Client: What chemical problem does this site pose for a nanobody?

Consultant: The target, a RelE/ParE family toxin from Methanoregulaceae, offers aromatic and aliphatic side chains flanked by arginines and acidic residues, with a strand alongside. A binder has to cover the greasy surface while accommodating charges of both signs. Every structure and outcome here is computed, with no experimental check.

Client: The target sequence is: MPWTLIYSPRAFHQIRDLPEATRKRVLEKLEGLADKPLLHLRKLKDSPLYSFRTGDYRVLCALSTKKLIICVVKIGHRKNVYKDI

The starting nanobody is: EVQLLESGGGLVQAGDSLRLSCAASGRTDLIAVMGWFRQAPGKEREFVAAIGWGLGRTYYADSVKGRFTISRDNAKNTVYLQMNSLKPEDTAIYYCAAIDLSRPQVPGSEEFYSYWGQGTQVTVSS

Backbone model:
């Protein structure tokens, strides 16, 4: 059964502000994670969050293995995305 | 805001085919899923088919698998429902609907669809 994709309010606003090509690429990769997210995500050191990269952008996710939920928490440029997490 | 406009409904005979279209306008860049629901007289609205806006993964209700095909044209922000081998039981108002990125992406669950068209009538006579 595929995992359910949801966005935090912050991540939803960040998606809206991405350049169009970047937004399409991020959304395609997120949809592609739905069957087996742990194969494609990297666990962050000293954090419960996971990430993947696309170009200069990073997408941070929280996973619930009990509920099969991928929650997109934050999206941003690699230089800034790890602030305040 | 997203606006959805269905077209292509009509009266056909059992065994015929019909193609529905749904054109999306407005902030279509935030759509995650587009789908079709239908409501027959005296019945609850039910899921028919959906397509993801990213990779184009398709989802179908068991009652239509093998007969209906959902497809999309991203350049026109339009989805299509090709309905083949129509039965009298397919008679309903067909609604186009969309889930945007602010909602959980569960294609078969109508409660997560934020945008709805006015519907188009499909009538299949025996």
């Amino acid at each position: 059964m595929p995992w359910t994709l949801i966005y935090s309010p912050r991540a939803f606003h960040q998606i809206r502000d991405l350049p169009e090509a970047t937004r399409k690429r991020v959304l395609e990769k997120l949809e592609g994670l739905a069957d087996k997210p742990l194969l494609h995500l990297r666990k962050l050191k000293d954090s419960p969050l996971y990430s993947f990269r696309t170009g200069d952008y990073r997408v941070l996710c929280a996973l619930s293995t009990k509920k099969l939920i991928i929650c997109v928490v934050k999206i941003g440029h690699r230089k800034n995305v790890y602030k305040d997490i | 805001e997203v606006q959805l406009l269905e077209s292509g409904g009509g009266l056909v005979q059992a065994g015929d085919s019909l193609r529905l279209s749904c054109a999306a306008s407005g902030r279509t860049d935030l759509i995650a899923v587009m789908g079709w629901f239908r409501q027959a007289p005296g019945k609850e609205r039910e899921f028919v088919a959906a397509i993801g806006w990213g990779l184009g993964r398709t989802y179908y209700a068991d009652s239509v698998k093998g007969r209906f095909t959902i497809s999309r044209d991203n350049a026109k922000n339009t989805v299509y429902l090709q309905m083949n081998s129509l039965k009298p039981e397919d008679t309903a108002i067909y609604y186009c609907a969309a889930i945007d990125l602010s909602r959980p992406q569960v294609p078969g669950s109508e409660e997560f669809y934020s945008y709805w068209g006015q519907g188009t009538q499909v009538t299949v006579s025996s």

Numbering runs sequentially along each chain, not by an antibody scheme.

Consultant: Each mutant is compared with the template, the best design so far. Edits are always to the binder.

Client: G52S changes a CDR2 glycine that only grazes target E31. Is it a gain or a loss for binding?

Consultant: A large predicted gain, and this mutant becomes the template. S52 hydrogen-bonds to E31. Its small hydroxyl probably gives the carboxylate a partner that glycine could not supply.

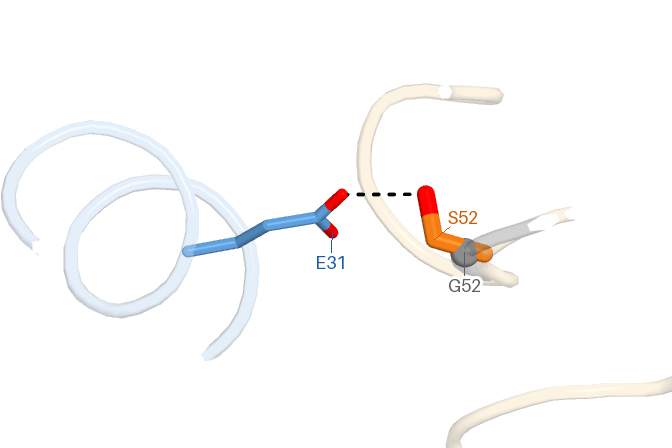
G52S beside target E31, with the old side chain gray, the new one orange and target residues blue. Only one of the repeated predictions is pictured each time, with dashes for its possible hydrogen bonds; only those that persist from model to model count as bonds in the text.

Client: R57K and Q105N come together. In CDR2, R57 forms a salt bridge with target D35 and hydrogen-bonds to the E31 backbone. In CDR3, Q105 pairs backbone to backbone with target L5. Does the hold weaken?

Consultant: No, the modelled hold is about the same, so the template stays. K57 keeps the salt bridge without the E31 bond, N105 keeps the pairing, and binder L101 gains contact with target I15. Conserving the charge and backbone bond may be enough.

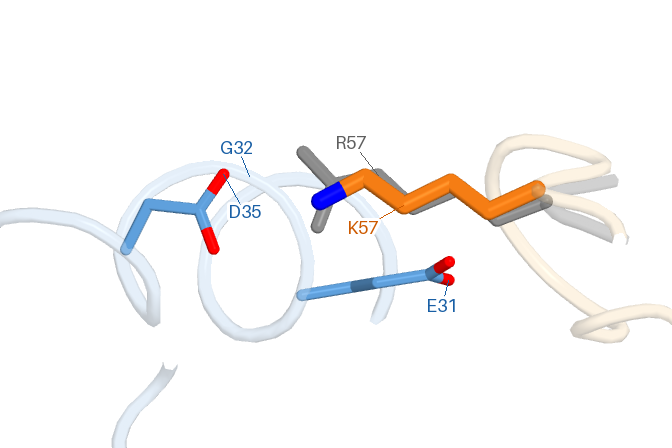
R57K with target E31, G32 and D35.

Client: What is the expected effect of G54A with S114L? In CDR2, G54 makes a backbone hydrogen bond to target E31, while S114 in CDR3 has no steady target contact.

Consultant: They are expected to enhance binding, and both enter the template. A54 trades that bond for packing against target L27, E28 and E31, while L114 stays clear of the target. A methyl filling spare space is plausible, but neither edit is tested alone.

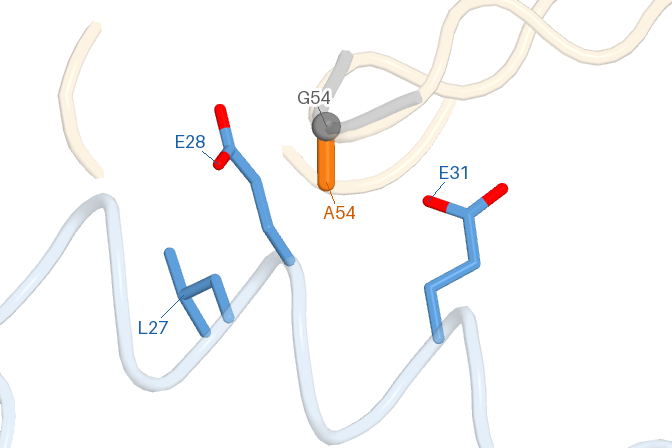
G54A with target L27, E28 and E31.

Client: In CDR1, D29 lies against target R23 and forms a salt bridge with it. Which way does D29Q shift affinity?

Consultant: Neither way in the prediction, so D29 stays. Q29 still rests on R23 without the bridge, suggesting that this charge pair contributes little overall.

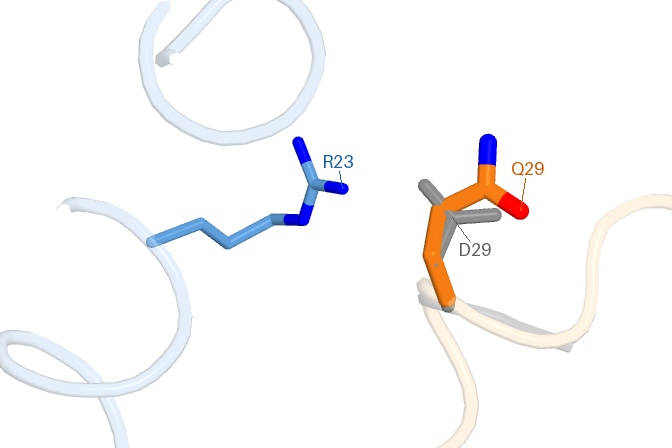
D29Q beside target R23.

Client: Q105T replaces the glutamine whose backbone pairs with target L5. Gain or loss?

Consultant: A predicted gain, which joins the template. T105 makes the same backbone bond, so the contacts don't explain it. Threonine's beta-branching favors extended conformations and may steady the pairing.

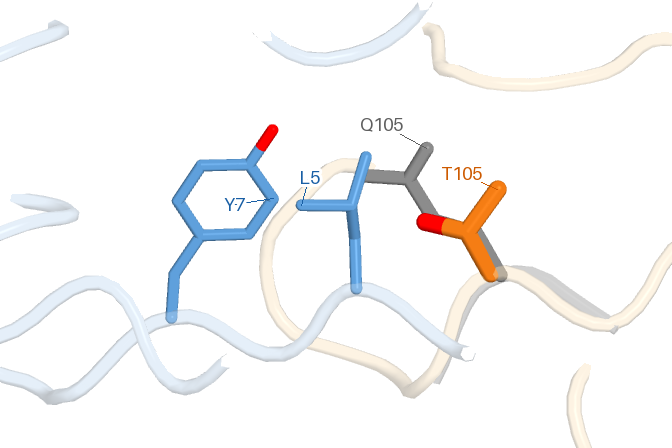
Q105T with target L5 and Y7.

Client: S102L and V106F are both in CDR3, where S102 sits against target F12 and V106 just brushes target T4. Is the hold reduced?

Consultant: Yes, the computed hold drops sharply, and neither is kept. L102 contacts F12 and F106 contacts T4, while binder A54 leaves target L27 and regains its backbone bond to E31. The added bulk may shift how the binder sits, though either edit could be responsible.

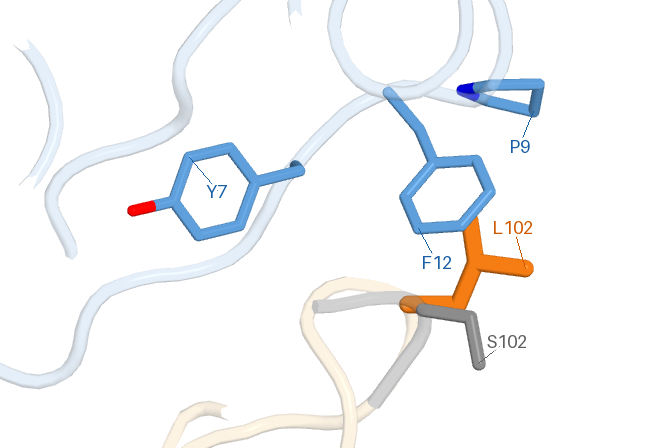
S102L with target Y7, P9 and F12.

Client: What should I expect from D29Y, which replaces the aspartate bridging to target R23?

Consultant: No appreciable effect on predicted binding, so the template stands. Y29 lies against target R16 and R23, and binder R27 is no longer near the like-charged R23. Ring packing may offset the lost bridge.

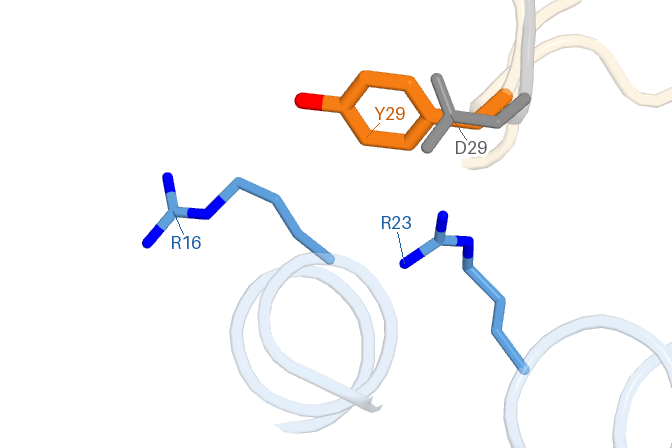
D29Y with target R16 and R23.

Client: L101 in CDR3 nestles among target Y7, F12, I15 and L27. Where does L101Y move affinity?

Consultant: Predicted affinity is essentially unchanged, and leucine stays. Y101 keeps Y7, F12 and L27 but loses I15. The hydrophobic patch apparently accepts a ring without rewarding it.

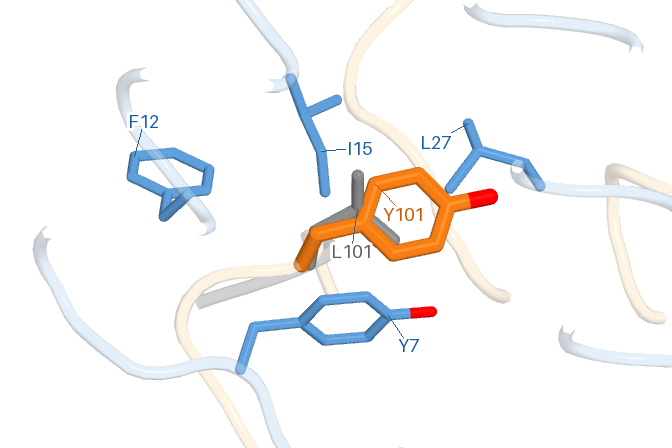
L101Y among target Y7, F12, I15 and L27.

Client: L30 in CDR1 rests on target F12 and R16. Is L30E a gain or a loss?

Consultant: A predicted loss, so it is dropped. E30 keeps both contacts and adds a salt bridge to R16, while binder R27 moves away from target R23. Stripping water from a carboxylate beside F12 probably costs more than the bridge repays.

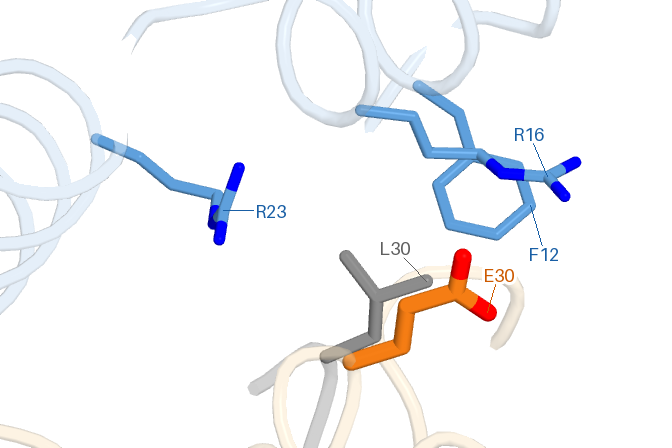
L30E with target F12, R16 and R23.

Client: D29S comes with A54V. D29 bridges to target R23, and A54 fits against target L27, E28 and E31. Does the hold suffer?

Consultant: Yes, the modelled hold is weaker, and the template stays. S29 only skims target R23 and L27, V54 loses E31, and binder R27 again leaves R23. Given the tolerance at 29, I suspect valine is too bulky, but the pair can't prove it.

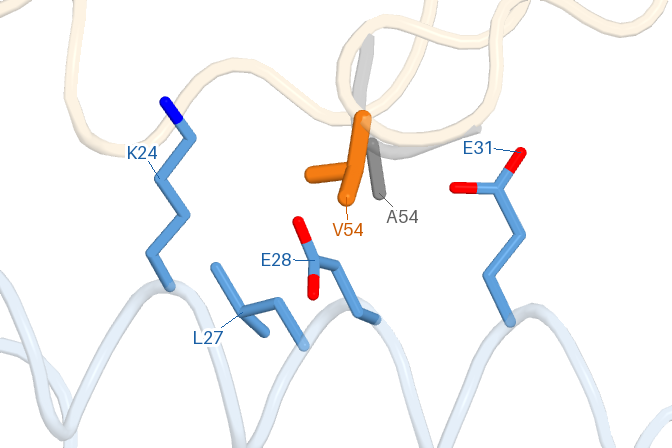
A54V with target K24, L27, E28 and E31.

Client: Binder R27, in CDR1, sits near the like charges of target R16 and R23. What is expected of R27S?

Consultant: No real change in expected binding, so R27 remains. S27 makes no steady target contact. The repulsion it removes is probably mild, perhaps screened by water.

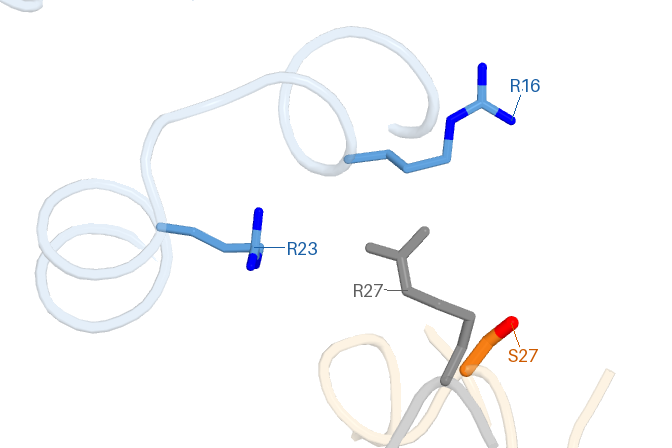
R27S with target R16 and R23.

Client: L55 in CDR2 covers target E28 and E31 and makes a backbone hydrogen bond to E31. Which way does L55A send affinity?

Consultant: Steeply downward in the prediction, so leucine stays. A55 keeps the bond and the E31 contact but loses E28, and binder A54 adds a backbone bond to E31. Leucine probably matters because it reaches across the glutamates' nonpolar stems.

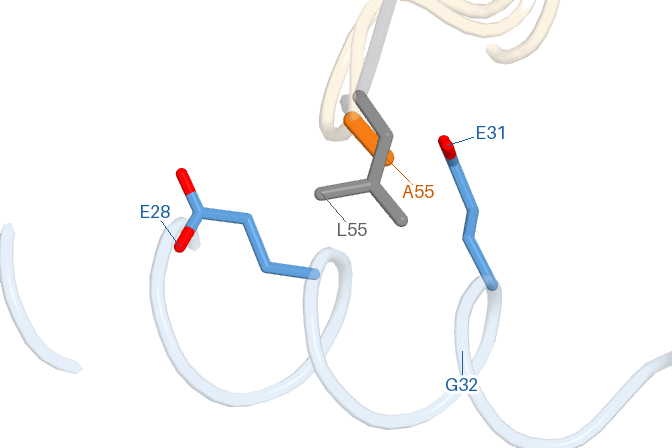
L55A with target E28, E31 and G32.

Client: Now R57Y with L101Y. R57 engages target D35 and the E31 backbone, and L101 occupies the Y7, F12, I15 and L27 patch. Gain or loss?

Consultant: A large predicted loss, and neither is adopted. Y57 merely grazes target E31 and G32, Y101 again misses I15, and binder A54 gains its E31 backbone bond. Since L101Y alone is neutral, R57Y is the likely cause. Lysine's earlier tolerance suggests that the positive charge facing D35 matters.

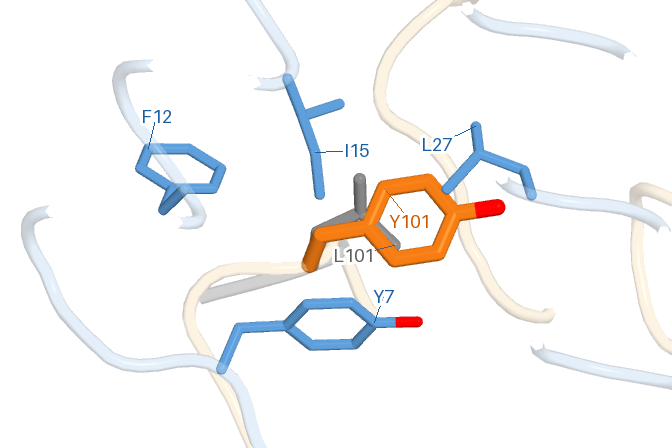
L101Y with target Y7, F12, I15 and L27.

Client: L55I is paired with T105L. L55 covers target E28 and E31 and bonds to E31, while T105 pairs with the target L5 backbone. Does the hold loosen?

Consultant: Yes, the computed hold is reduced, leaving the template as it is. I55 touches both glutamates but loses the backbone bond. L105 keeps its pairing and adds contact with L5 and E31. Branching may distort the loop at 55 or be missed at 105, and I can't separate those.

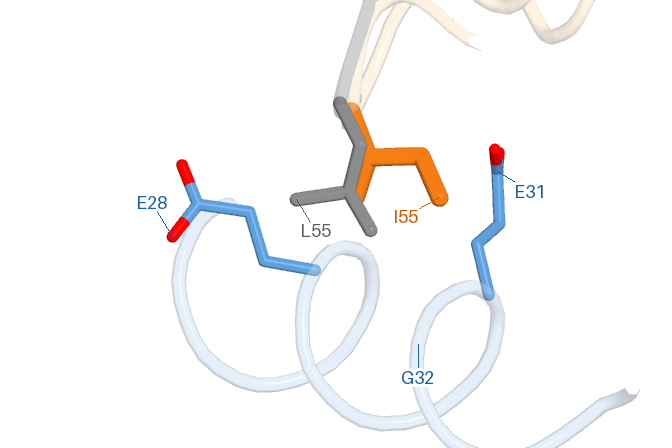
L55I with target E28, E31 and G32.

Client: What is the expected effect of S52Y with L55H? S52 hydrogen-bonds to target E31, and L55 spans E28 and E31.

Consultant: They are expected to diminish binding and are not kept. Y52 leans on E31 without the hydrogen bond. H55 keeps its backbone bond but swaps E28 for target G32. Binder A54 trades E31 packing for a backbone bond, Y59 meets target P2, T105 adds a bond to the L5 backbone, and R27 leaves target R23. The new contacts apparently don't repay the losses, though this mutant can't assign blame.

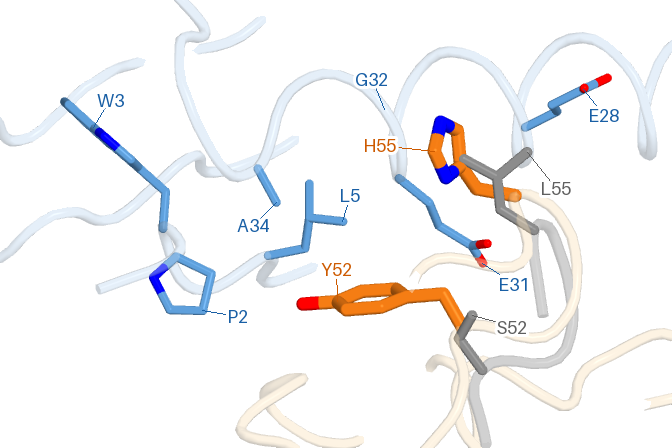
S52Y and L55H with nearby target residues, including P2, E28, E31 and G32.

Client: D29L puts a nonpolar side chain where aspartate bridges to target R23. Does affinity rise or fall?

Consultant: Neither, as predicted, so D29 stays. L29 packs against R23, and binder R27 moves away from it. Contact with the arginine's stem may substitute for the bridge.

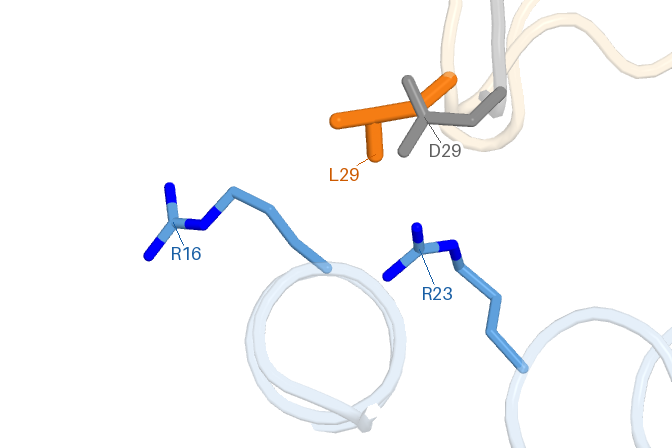
D29L with target R16 and R23.

Client: D29Q returns, now on the template carrying T105, where D29 still bridges to target R23. Gain or loss?

Consultant: A wash in the prediction, with no change of template. Q29 keeps the packing without the bridge, and binder R27 draws away from R23. The charge at 29 again seems dispensable.

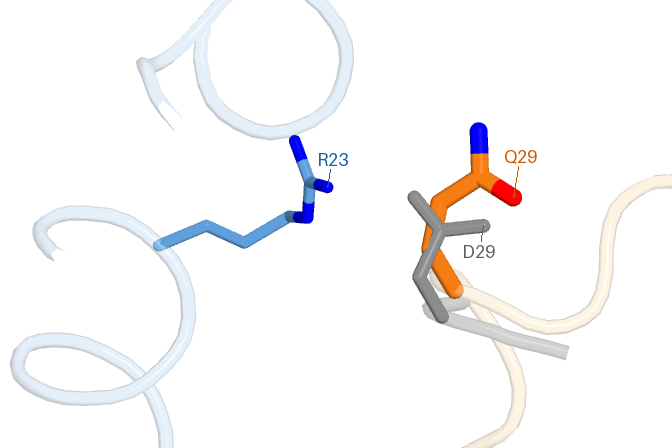
D29Q beside target R23.

Client: Does L55H alone, replacing the leucine over target E28 and E31, reduce the hold?

Consultant: Yes, the modelled hold is weaker, and leucine stays. H55 keeps the E31 backbone bond and contacts E31 and G32, but not E28. Binder A54 again trades E31 packing for a backbone bond, and T105 gains packing and a bond with target L5. Histidine thus causes a drop without S52Y, probably because its polar ring fits the glutamate stems poorly.

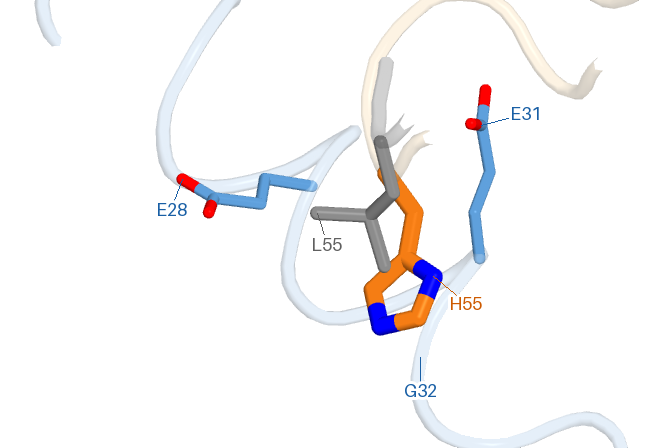
L55H with target E28, E31 and G32.

Client: Which design is best overall?

Consultant: The one carrying G52S, G54A, Q105T and S114L. It is predicted to bind far better than the start, with a confidently modelled interface.

Its sequence is: EVQLLESGGGLVQAGDSLRLSCAASGRTDLIAVMGWFRQAPGKEREFVAAISWALGRTYYADSVKGRFTISRDNAKNTVYLQMNSLKPEDTAIYYCAAIDLSRPTVPGSEEFYLYWGQGTQVTVSS

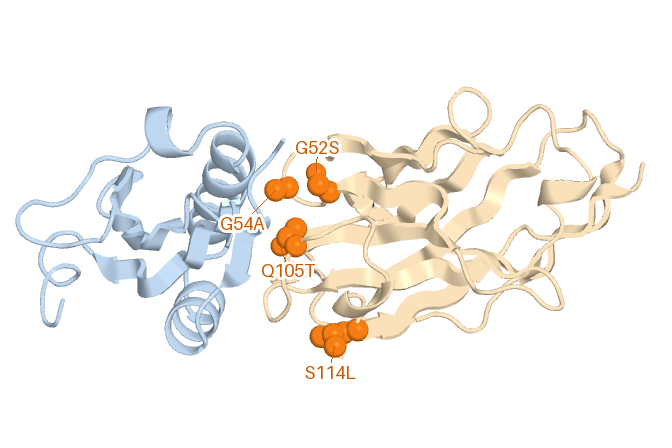
The final complex, with the target pale blue, the binder pale orange and side chains that differ from the start as orange spheres.

Client: So what does this target want from a binder?

Consultant: The predictions favor a close CDR2 fit around target E31: a small hydrogen-bond donor at binder position 52, probably alanine at 54, leucine at 55 spanning E28 and E31, and a positive charge at 57 facing D35. In CDR3, they favor leucine or tyrosine at 101 on the hydrophobic patch and threonine at 105 pairing with target L5, next to P104, which rests on target I6. In CDR1, leucine suits position 30 beside target F12, while 27 and 29 tolerate change.

They argue against a carboxylate at 30 and against shrinking or reshaping L55. Tyrosine at 57, valine at 54 and extra bulk at 102 and 106 also look unfavorable, though that evidence comes from paired edits.